A nanobody against an S4 domain protein, mutant by mutant

The starting design is a 124-residue nanobody (VHH), modelled against an RNA-binding S4 domain-containing protein from a candidate division Zixibacteria bacterium. Nothing here is measured: every structure and every effect on binding comes from a prediction model.

Target: MRIDDYLSTVFLIKRRTVAKDWIQAGKVRLNGGRTKPGHDVNAGDLIEIYYKNHKLKVEVLEVPGKSIPKAQAENYYKPIEDLEV

Starting design: QVQLVESGGGSVQAGGSLRLSCAASGSIDDFNLMAWFRQAPGKGREGVAVIDDDTDYADAVKGRFTISQDNAKNTLYLQMNSLKPEDTAMYYCAAIYYYLPSFESILRAKSTYWGQGTQVTVSS

Modelled complex:
Amino acid sequence: MRIDDYLSTVFLIKRRTVAKDWIQAGKVRLNGGRTKPGHDVNAGDLIEIYYKNHKLKVEVLEVPGKSIPKAQAENYYKPIEDLEV
Amino acid sequence: QVQLVESGGGSVQAGGSLRLSCAASGSIDDFNLMAWFRQAPGKGREGVAVIDDDTDYADAVKGRFTISQDNAKNTLYLQMNSLKPEDTAMYYCAAIYYYLPSFESILRAKSTYWGQGTQVTVSS
Repeated sequence: MRIDDYLSTVFLIKRRTVAKDWIQAGKVRLNGGRTKPGHDVNAGDLIEIYYKNHKLKVEVLEVPGKSIPKAQAENYYKPIEDLEV
Repeated sequence: QVQLVESGGGSVQAGGSLRLSCAASGSIDDFNLMAWFRQAPGKGREGVAVIDDDTDYADAVKGRFTISQDNAKNTLYLQMNSLKPEDTAMYYCAAIYYYLPSFESILRAKSTYWGQGTQVTVSS
């Protein structure tokens, strides 16, 4: 699954188009580095998201094959780091 | 910094109505969740209403309160009808960029942004 699709599918960023824009703006890191919207995500990957004044780092637990219920979102990633920046 | 500023609180008689507003310094459309919480004197902060693509409410307020947002005005609203003395509390706006499944998870998350609150007092 593409990282732009993953982020919206597991409700870490509201919309896929917003996720794509944030990735292109450098607000999303994959395994410590820059990434592209089309880059695939695998279980065990580390994703950092730079919200306006807050950084969230998650470990990918599972990559969904399709749309998921919002209630299941937390089954797909584990927060590791949650910092004000 | 994200800033949330509540307004519209005040004193009202039981059965009355109030509309609370929460103005945000950033675009509210970027948040996965926005919510209203309240805290009565001597009690813990509790969830009232949450909005994303859908809405959900605490049982105590269902059918009386309506959460809504106006993205053009960058404002979250809580319409409170048929107010009761037990609705007396400080009301807080909350926002978070990612989805959380419950009021308790929103309350506990370090990532949740809070306003300073607006007082609602409902007299008999």

Numbering runs sequentially along each chain, without an antibody scheme. The nanobody's CDR3 lays Y97, Y98 and Y99 against a patch that includes target F11, L12, Y51 and L56. CDR1 meets target K14 and R15, while D52 and D53 of CDR2 form salt bridges with target K70. Every change is in the nanobody, and each mutant is compared with the working design, the best so far, which begins as the starting design.

Problem. In CDR3, Y98 rests against target L12, Y51 and L56, while Y99 touches target F11 and K70 and shares a backbone hydrogen bond with F11. Is predicted binding lost with Y98V+Y99V?

Solution. Yes, it declines sharply, and the model cannot place the mutant reliably. Two short valines probably cannot cover the surface the rings did.

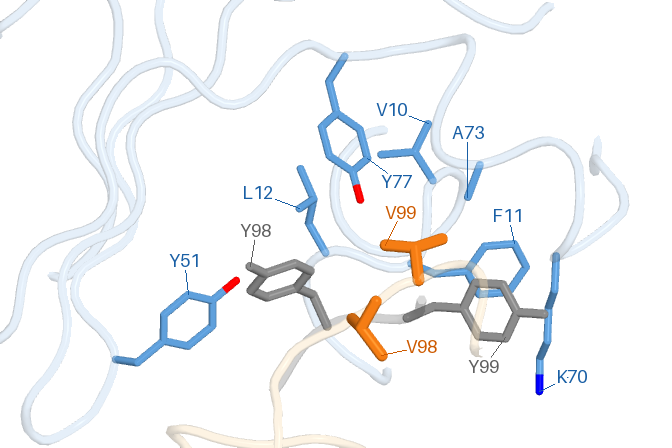
Y98V+Y99V, laid onto the working design's pose near target F11, L12, Y51 and K70, with old side chains gray, new ones orange and target residues blue. Only one of the repeated predictions is pictured each time, with dashes for its possible hydrogen bonds; the discussion ignores those that don't recur across predictions.

Problem. Y98W+Y99M puts bulkier groups than valine at those same tyrosines. Is this mutant predicted to bind less or more avidly than the working design?

Solution. Far less avidly, with no dependable pose. Hydrophobic bulk alone seems insufficient, though either change could be responsible.

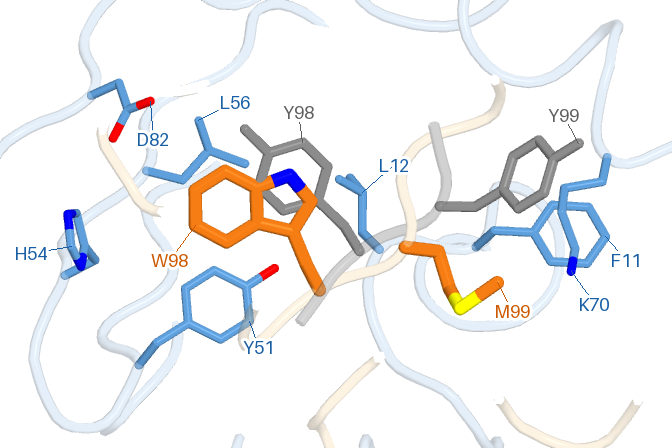
Y98W+Y99M near target F11, L12, Y51 and K70.

Problem. The neighbouring CDR3 tyrosine, Y97, leans on target Y51. Will the target be bound less tightly in the model after Y97R?

Solution. Yes, much less tightly, and the placement is uncertain. Arginine gives up a likely ring-to-ring fit and brings positive charge near target K52.

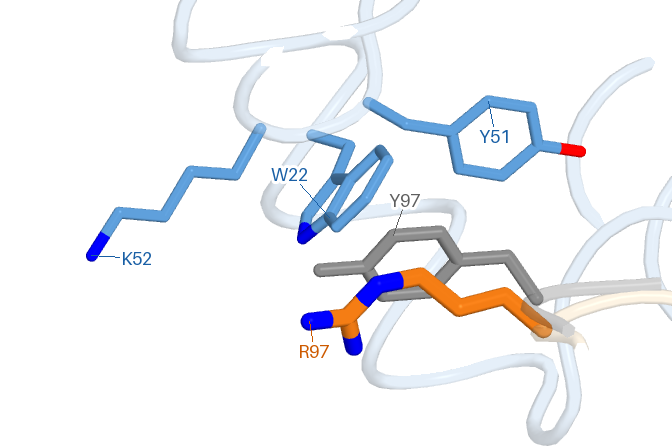
Y97R near target W22, Y51 and K52.

Problem. D53 in CDR2 pairs with target K70, and Y97 meets target Y51. Is predicted binding lost with D53K+Y97G?

Solution. Yes, heavily, and no trustworthy complex emerges. Lysine should repel K70 and glycine removes the ring altogether, but the two effects cannot be separated.

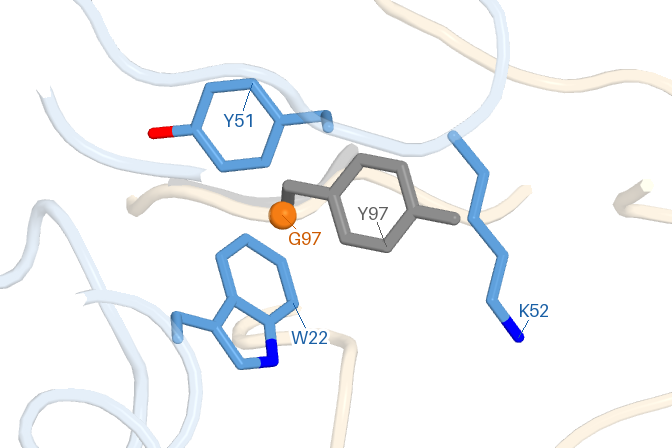
Y97G near target W22, Y51 and K52.

Problem. Y97I+Y99E replaces the rings touching target Y51 and target F11 and K70, respectively. Should we expect less or more avid binding?

Solution. Far less avid, by prediction, with the pose unresolved. Glutamate could in principle pair with K70, but that apparently cannot offset losing both rings.

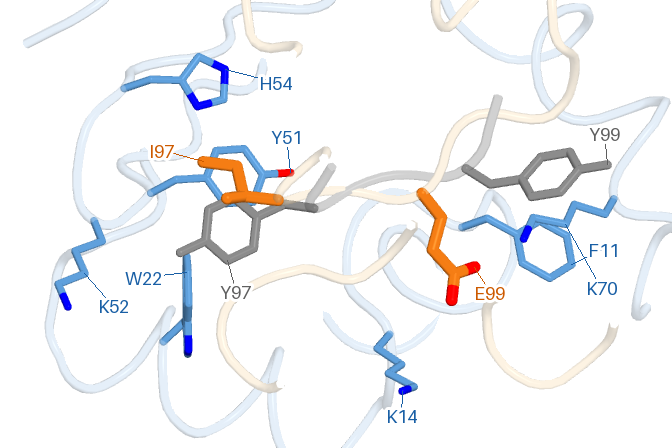
Y97I+Y99E near target F11, W22, Y51 and K70.

Problem. Y97T keeps a hydroxyl at the position facing target Y51. Will predicted binding be less tight?

Solution. Yes, by a wide margin, and the model settles on no arrangement. A hydroxyl on a short side chain seems no substitute for the ring.

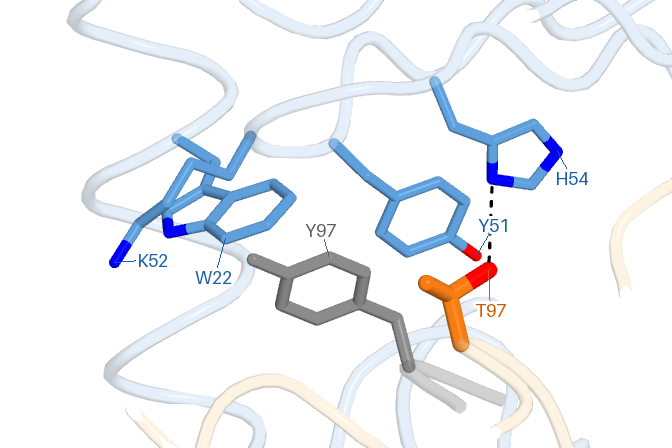
Y97T near target W22, Y51 and K52.

Problem. Later in CDR3, S111 sits against target H54 and hydrogen-bonds to target D82. Is predicted binding lost with S111Y?

Solution. Yes, it declines, and the docking is unreliable. Tyrosine probably carries its hydroxyl too far out to replace serine's bond.

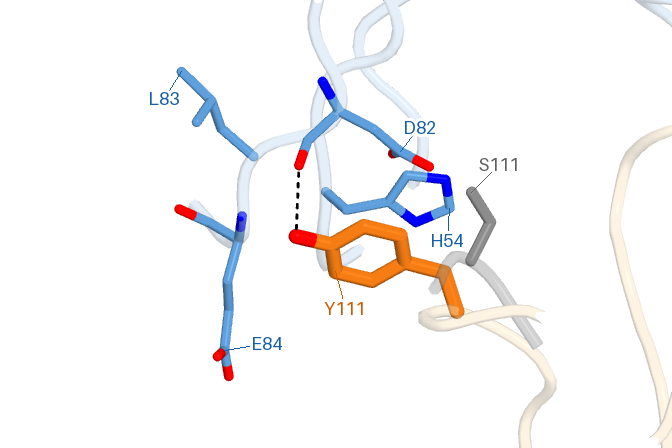
S111Y near target H54 and D82.

Problem. Y98N alters only the ring lying against target L12, Y51 and L56. Is modelled binding less or more avid?

Solution. Less avid, with no secure pose. A small polar amide is likely a poor match for this largely hydrophobic patch.

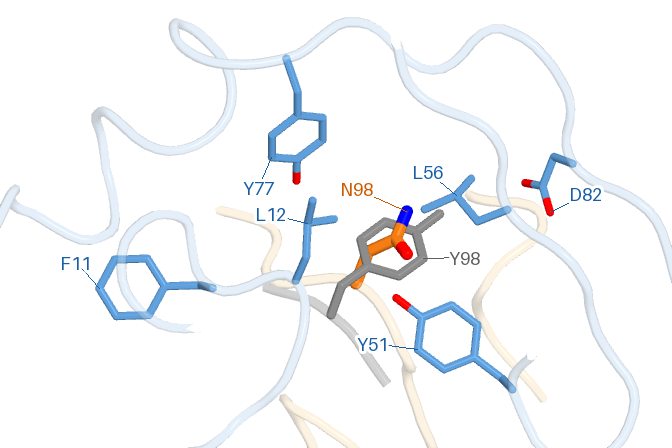
Y98N, laid onto the working design's pose near target L12, Y51 and L56.

Problem. K110 in CDR3 only grazes target D82, to which S111 hydrogen-bonds. Will the target be held less tightly in the model after K110N+S111N?

Solution. Yes, less tightly, and its position is in doubt. Removing a positive charge near D82 or enlarging the serine could each contribute.

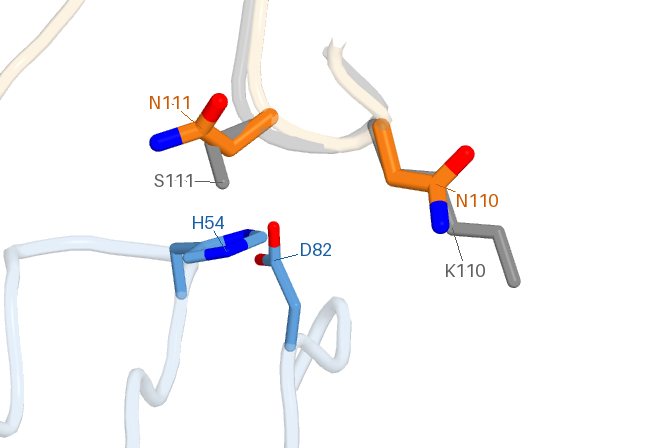
K110N+S111N near target H54 and D82.

Problem. Y97 contacts target Y51, while Y113 in CDR3 just brushes target N53 and H54. Is predicted binding lost with Y97I+Y113F?

Solution. Yes, it falls steeply, leaving no credible pose. The earlier single changes at 97 make the isoleucine the likelier cause, though it is not isolated here.

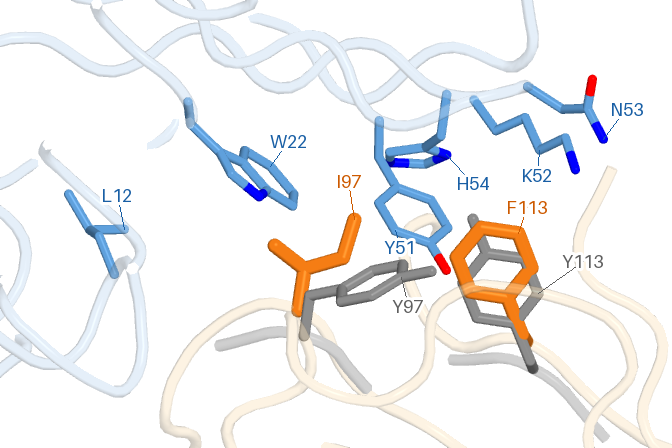
Y97I+Y113F near target Y51, N53 and H54.

Problem. F31 in CDR1 makes only glancing contact with target K14. Is F31N predicted to bind less or more avidly?

Solution. Less avidly, and the model is unsure where it sits. So slight a contact does not explain this; perhaps the ring supports the shape of CDR1.

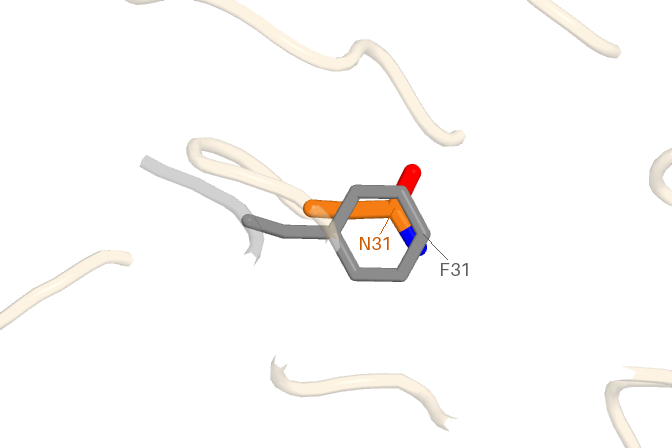
F31N, with no target residue close enough to be drawn.

Problem. S111K offers a positive charge where serine meets target H54 and D82. Will predicted binding be less tight?

Solution. Yes, and no firm placement is found. Despite the matching charge, lysine may be too long for a spot that suits serine.

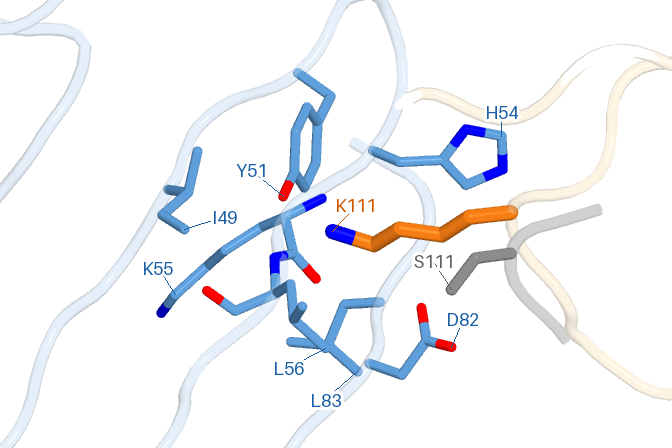
S111K near target H54, L56 and D82.

Problem. Y97M sets a flexible hydrophobic chain where the ring meets target Y51. Is predicted binding lost?

Solution. Yes, it drops greatly, without a believable pose. Charged, polar and aliphatic replacements have all fared badly, suggesting that the flat ring itself matters.

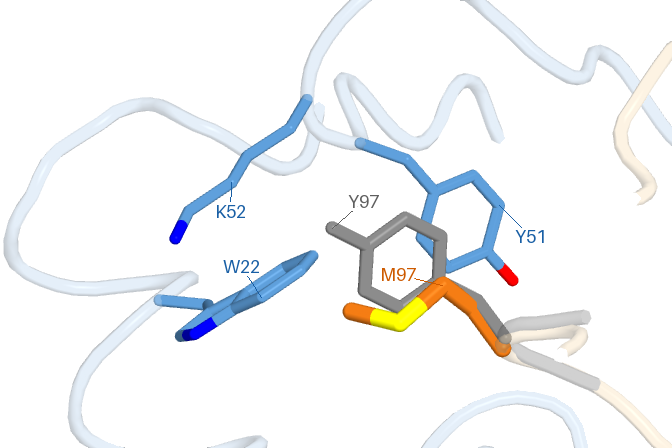
Y97M near target W22, Y51 and K52.

Problem. N32 in CDR1 hydrogen-bonds to the backbone of target F11 and touches target K14, while Y113 skims target N53 and H54. Is N32F+Y113L predicted to bind less or more avidly?

Solution. More avidly, and it becomes the working design. F32 nestles against target F11, K14 and K70, and L113 makes no lasting contact. A ring can cover both phenylalanine and the hydrocarbon stems of lysines, which plausibly outweighs the lost hydrogen bond, but neither change is tested alone.

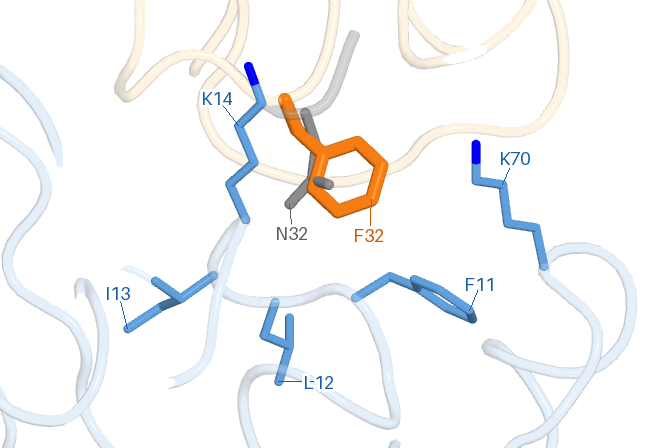
N32F near target F11, K14 and K70.

Problem. D29 in CDR1 forms salt bridges with target K14 and R15 and a backbone hydrogen bond to K14; S111 meets target H54 and D82. Will the target be bound less tightly in the model after D29W+S111H?

Solution. Yes, less tightly. W29 lies against R15 and bonds to it through the backbone, but the salt bridges are gone. H111 still touches H54 but lacks the bond to D82. Elsewhere, nanobody D30 picks up target W22 and K52, while nanobody D53 loses target K70. The lost polar pairings probably outweigh the gains.

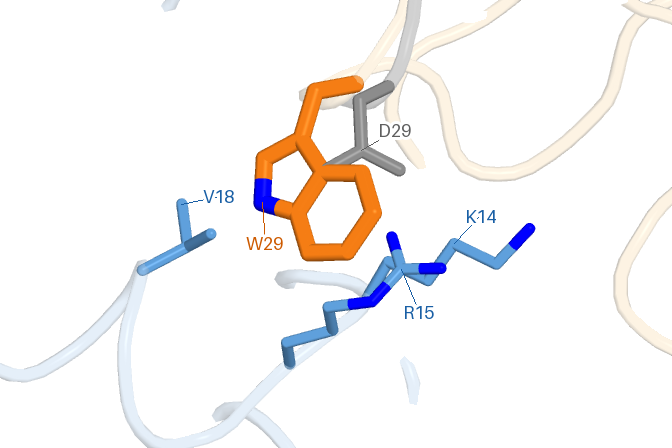
D29W near target K14 and R15.

Problem. In the working design, F31 makes a backbone hydrogen bond to target K14, and F32 lies against target F11, K14 and K70. Is predicted binding lost with F31L+F32V?

Solution. Yes, severely, and the complex is no longer well defined. Valine offers neither phenylalanine's broad face nor asparagine's side-chain hydrogen bond, and losing the ring at 31 may add to the cost.

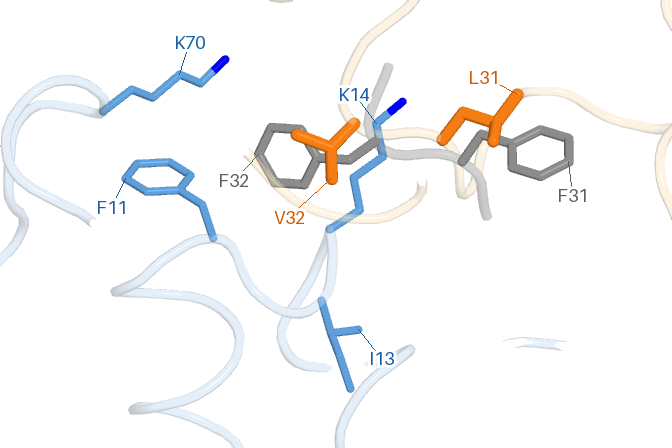
F31L+F32V near target F11, K14 and K70.

Problem. F32R changes only the ring among target F11, K14 and K70. Is modelled binding less or more avid?

Solution. Far less avid, with no convincing placement. The two target lysines likely repel arginine.

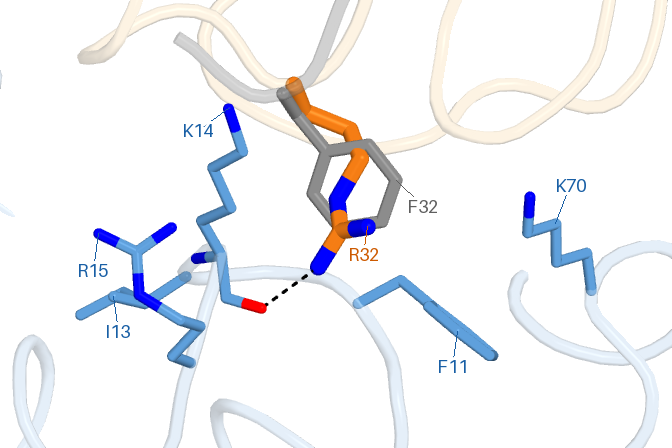
F32R near target F11, K14, R15 and K70.

Problem. S105 in CDR3 has no persistent contact with the target. Will predicted binding be less tight after S105R?

Solution. No, much tighter, and this becomes the working design. R105 forms a salt bridge with E74 on a target helix, which serine is presumably too short to reach. Elsewhere, nanobody Q1 and V2 gain hydrogen bonds to target V85 and N53, and nanobody D30 pairs with target K52. The new anchor may steady the whole interface.

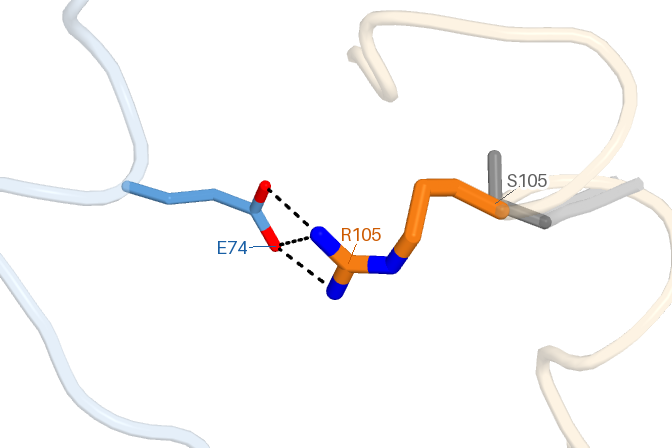
S105R near target E74.

Problem. D30 in CDR1 now touches target W22 and forms a salt bridge with target K52. Is predicted binding lost with D30I?

Solution. Yes, it declines. I30 rests against K52 but cannot pair with its charge, which is the likely cost. The hydrogen bonds from nanobody Q1 and V2 also go, as does the salt bridge from nanobody D29 to target K14.

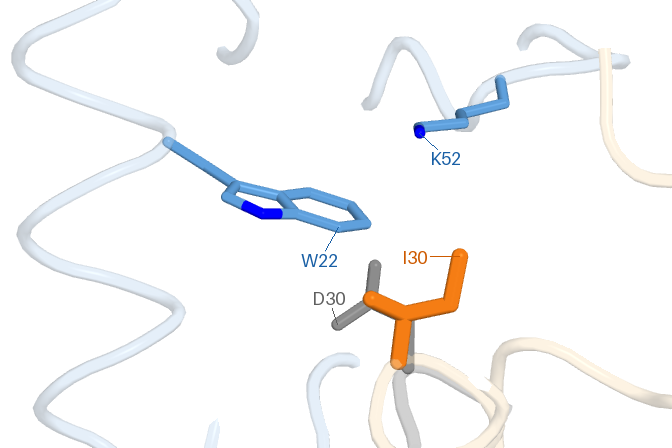
D30I near target W22 and K52.

The best design overall carries N32F+S105R+Y113L. It is predicted to bind far better than the starting design, with moderate confidence in the modelled interface.

Final design: QVQLVESGGGSVQAGGSLRLSCAASGSIDDFFLMAWFRQAPGKGREGVAVIDDDTDYADAVKGRFTISQDNAKNTLYLQMNSLKPEDTAMYYCAAIYYYLPSFERILRAKSTLWGQGTQVTVSS

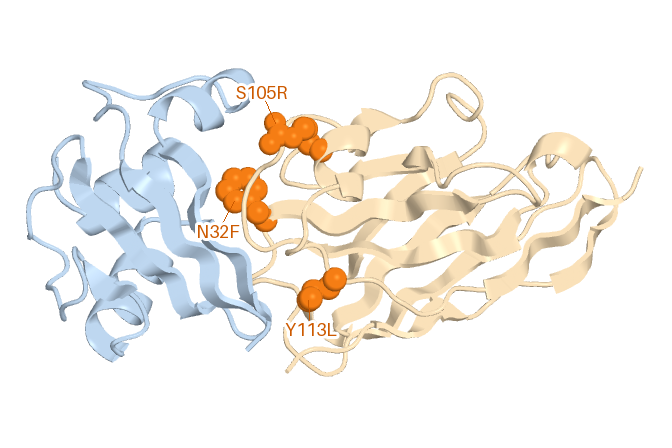
The whole final complex, with the target pale blue, the nanobody pale orange and side chains that differ from the start as orange spheres.

The predictions favor an aromatic centre on the nanobody: Y97 against target W22 and Y51, Y98 against target L12, Y51 and L56, and Y99 against target F11 and K70. F32 extends it over target F11, I13, K14 and K70. The evidence is firmest for Y97, since Y99 is only ever changed alongside another residue.

Around that centre they favor complementary charges: nanobody D29 for target K14 and R15, D30 for target K52, D52 and D53 for target K70, and R105 for target E74. Of these, only positions 30 and 105 are tested alone. They also favor keeping F31, and a small serine at 111 to hydrogen-bond with target D82.

In these models, the things to avoid are removing the rings, enlarging position 111, trading a paired aspartate for a hydrophobic residue, and placing positive charge beside the target's lysines.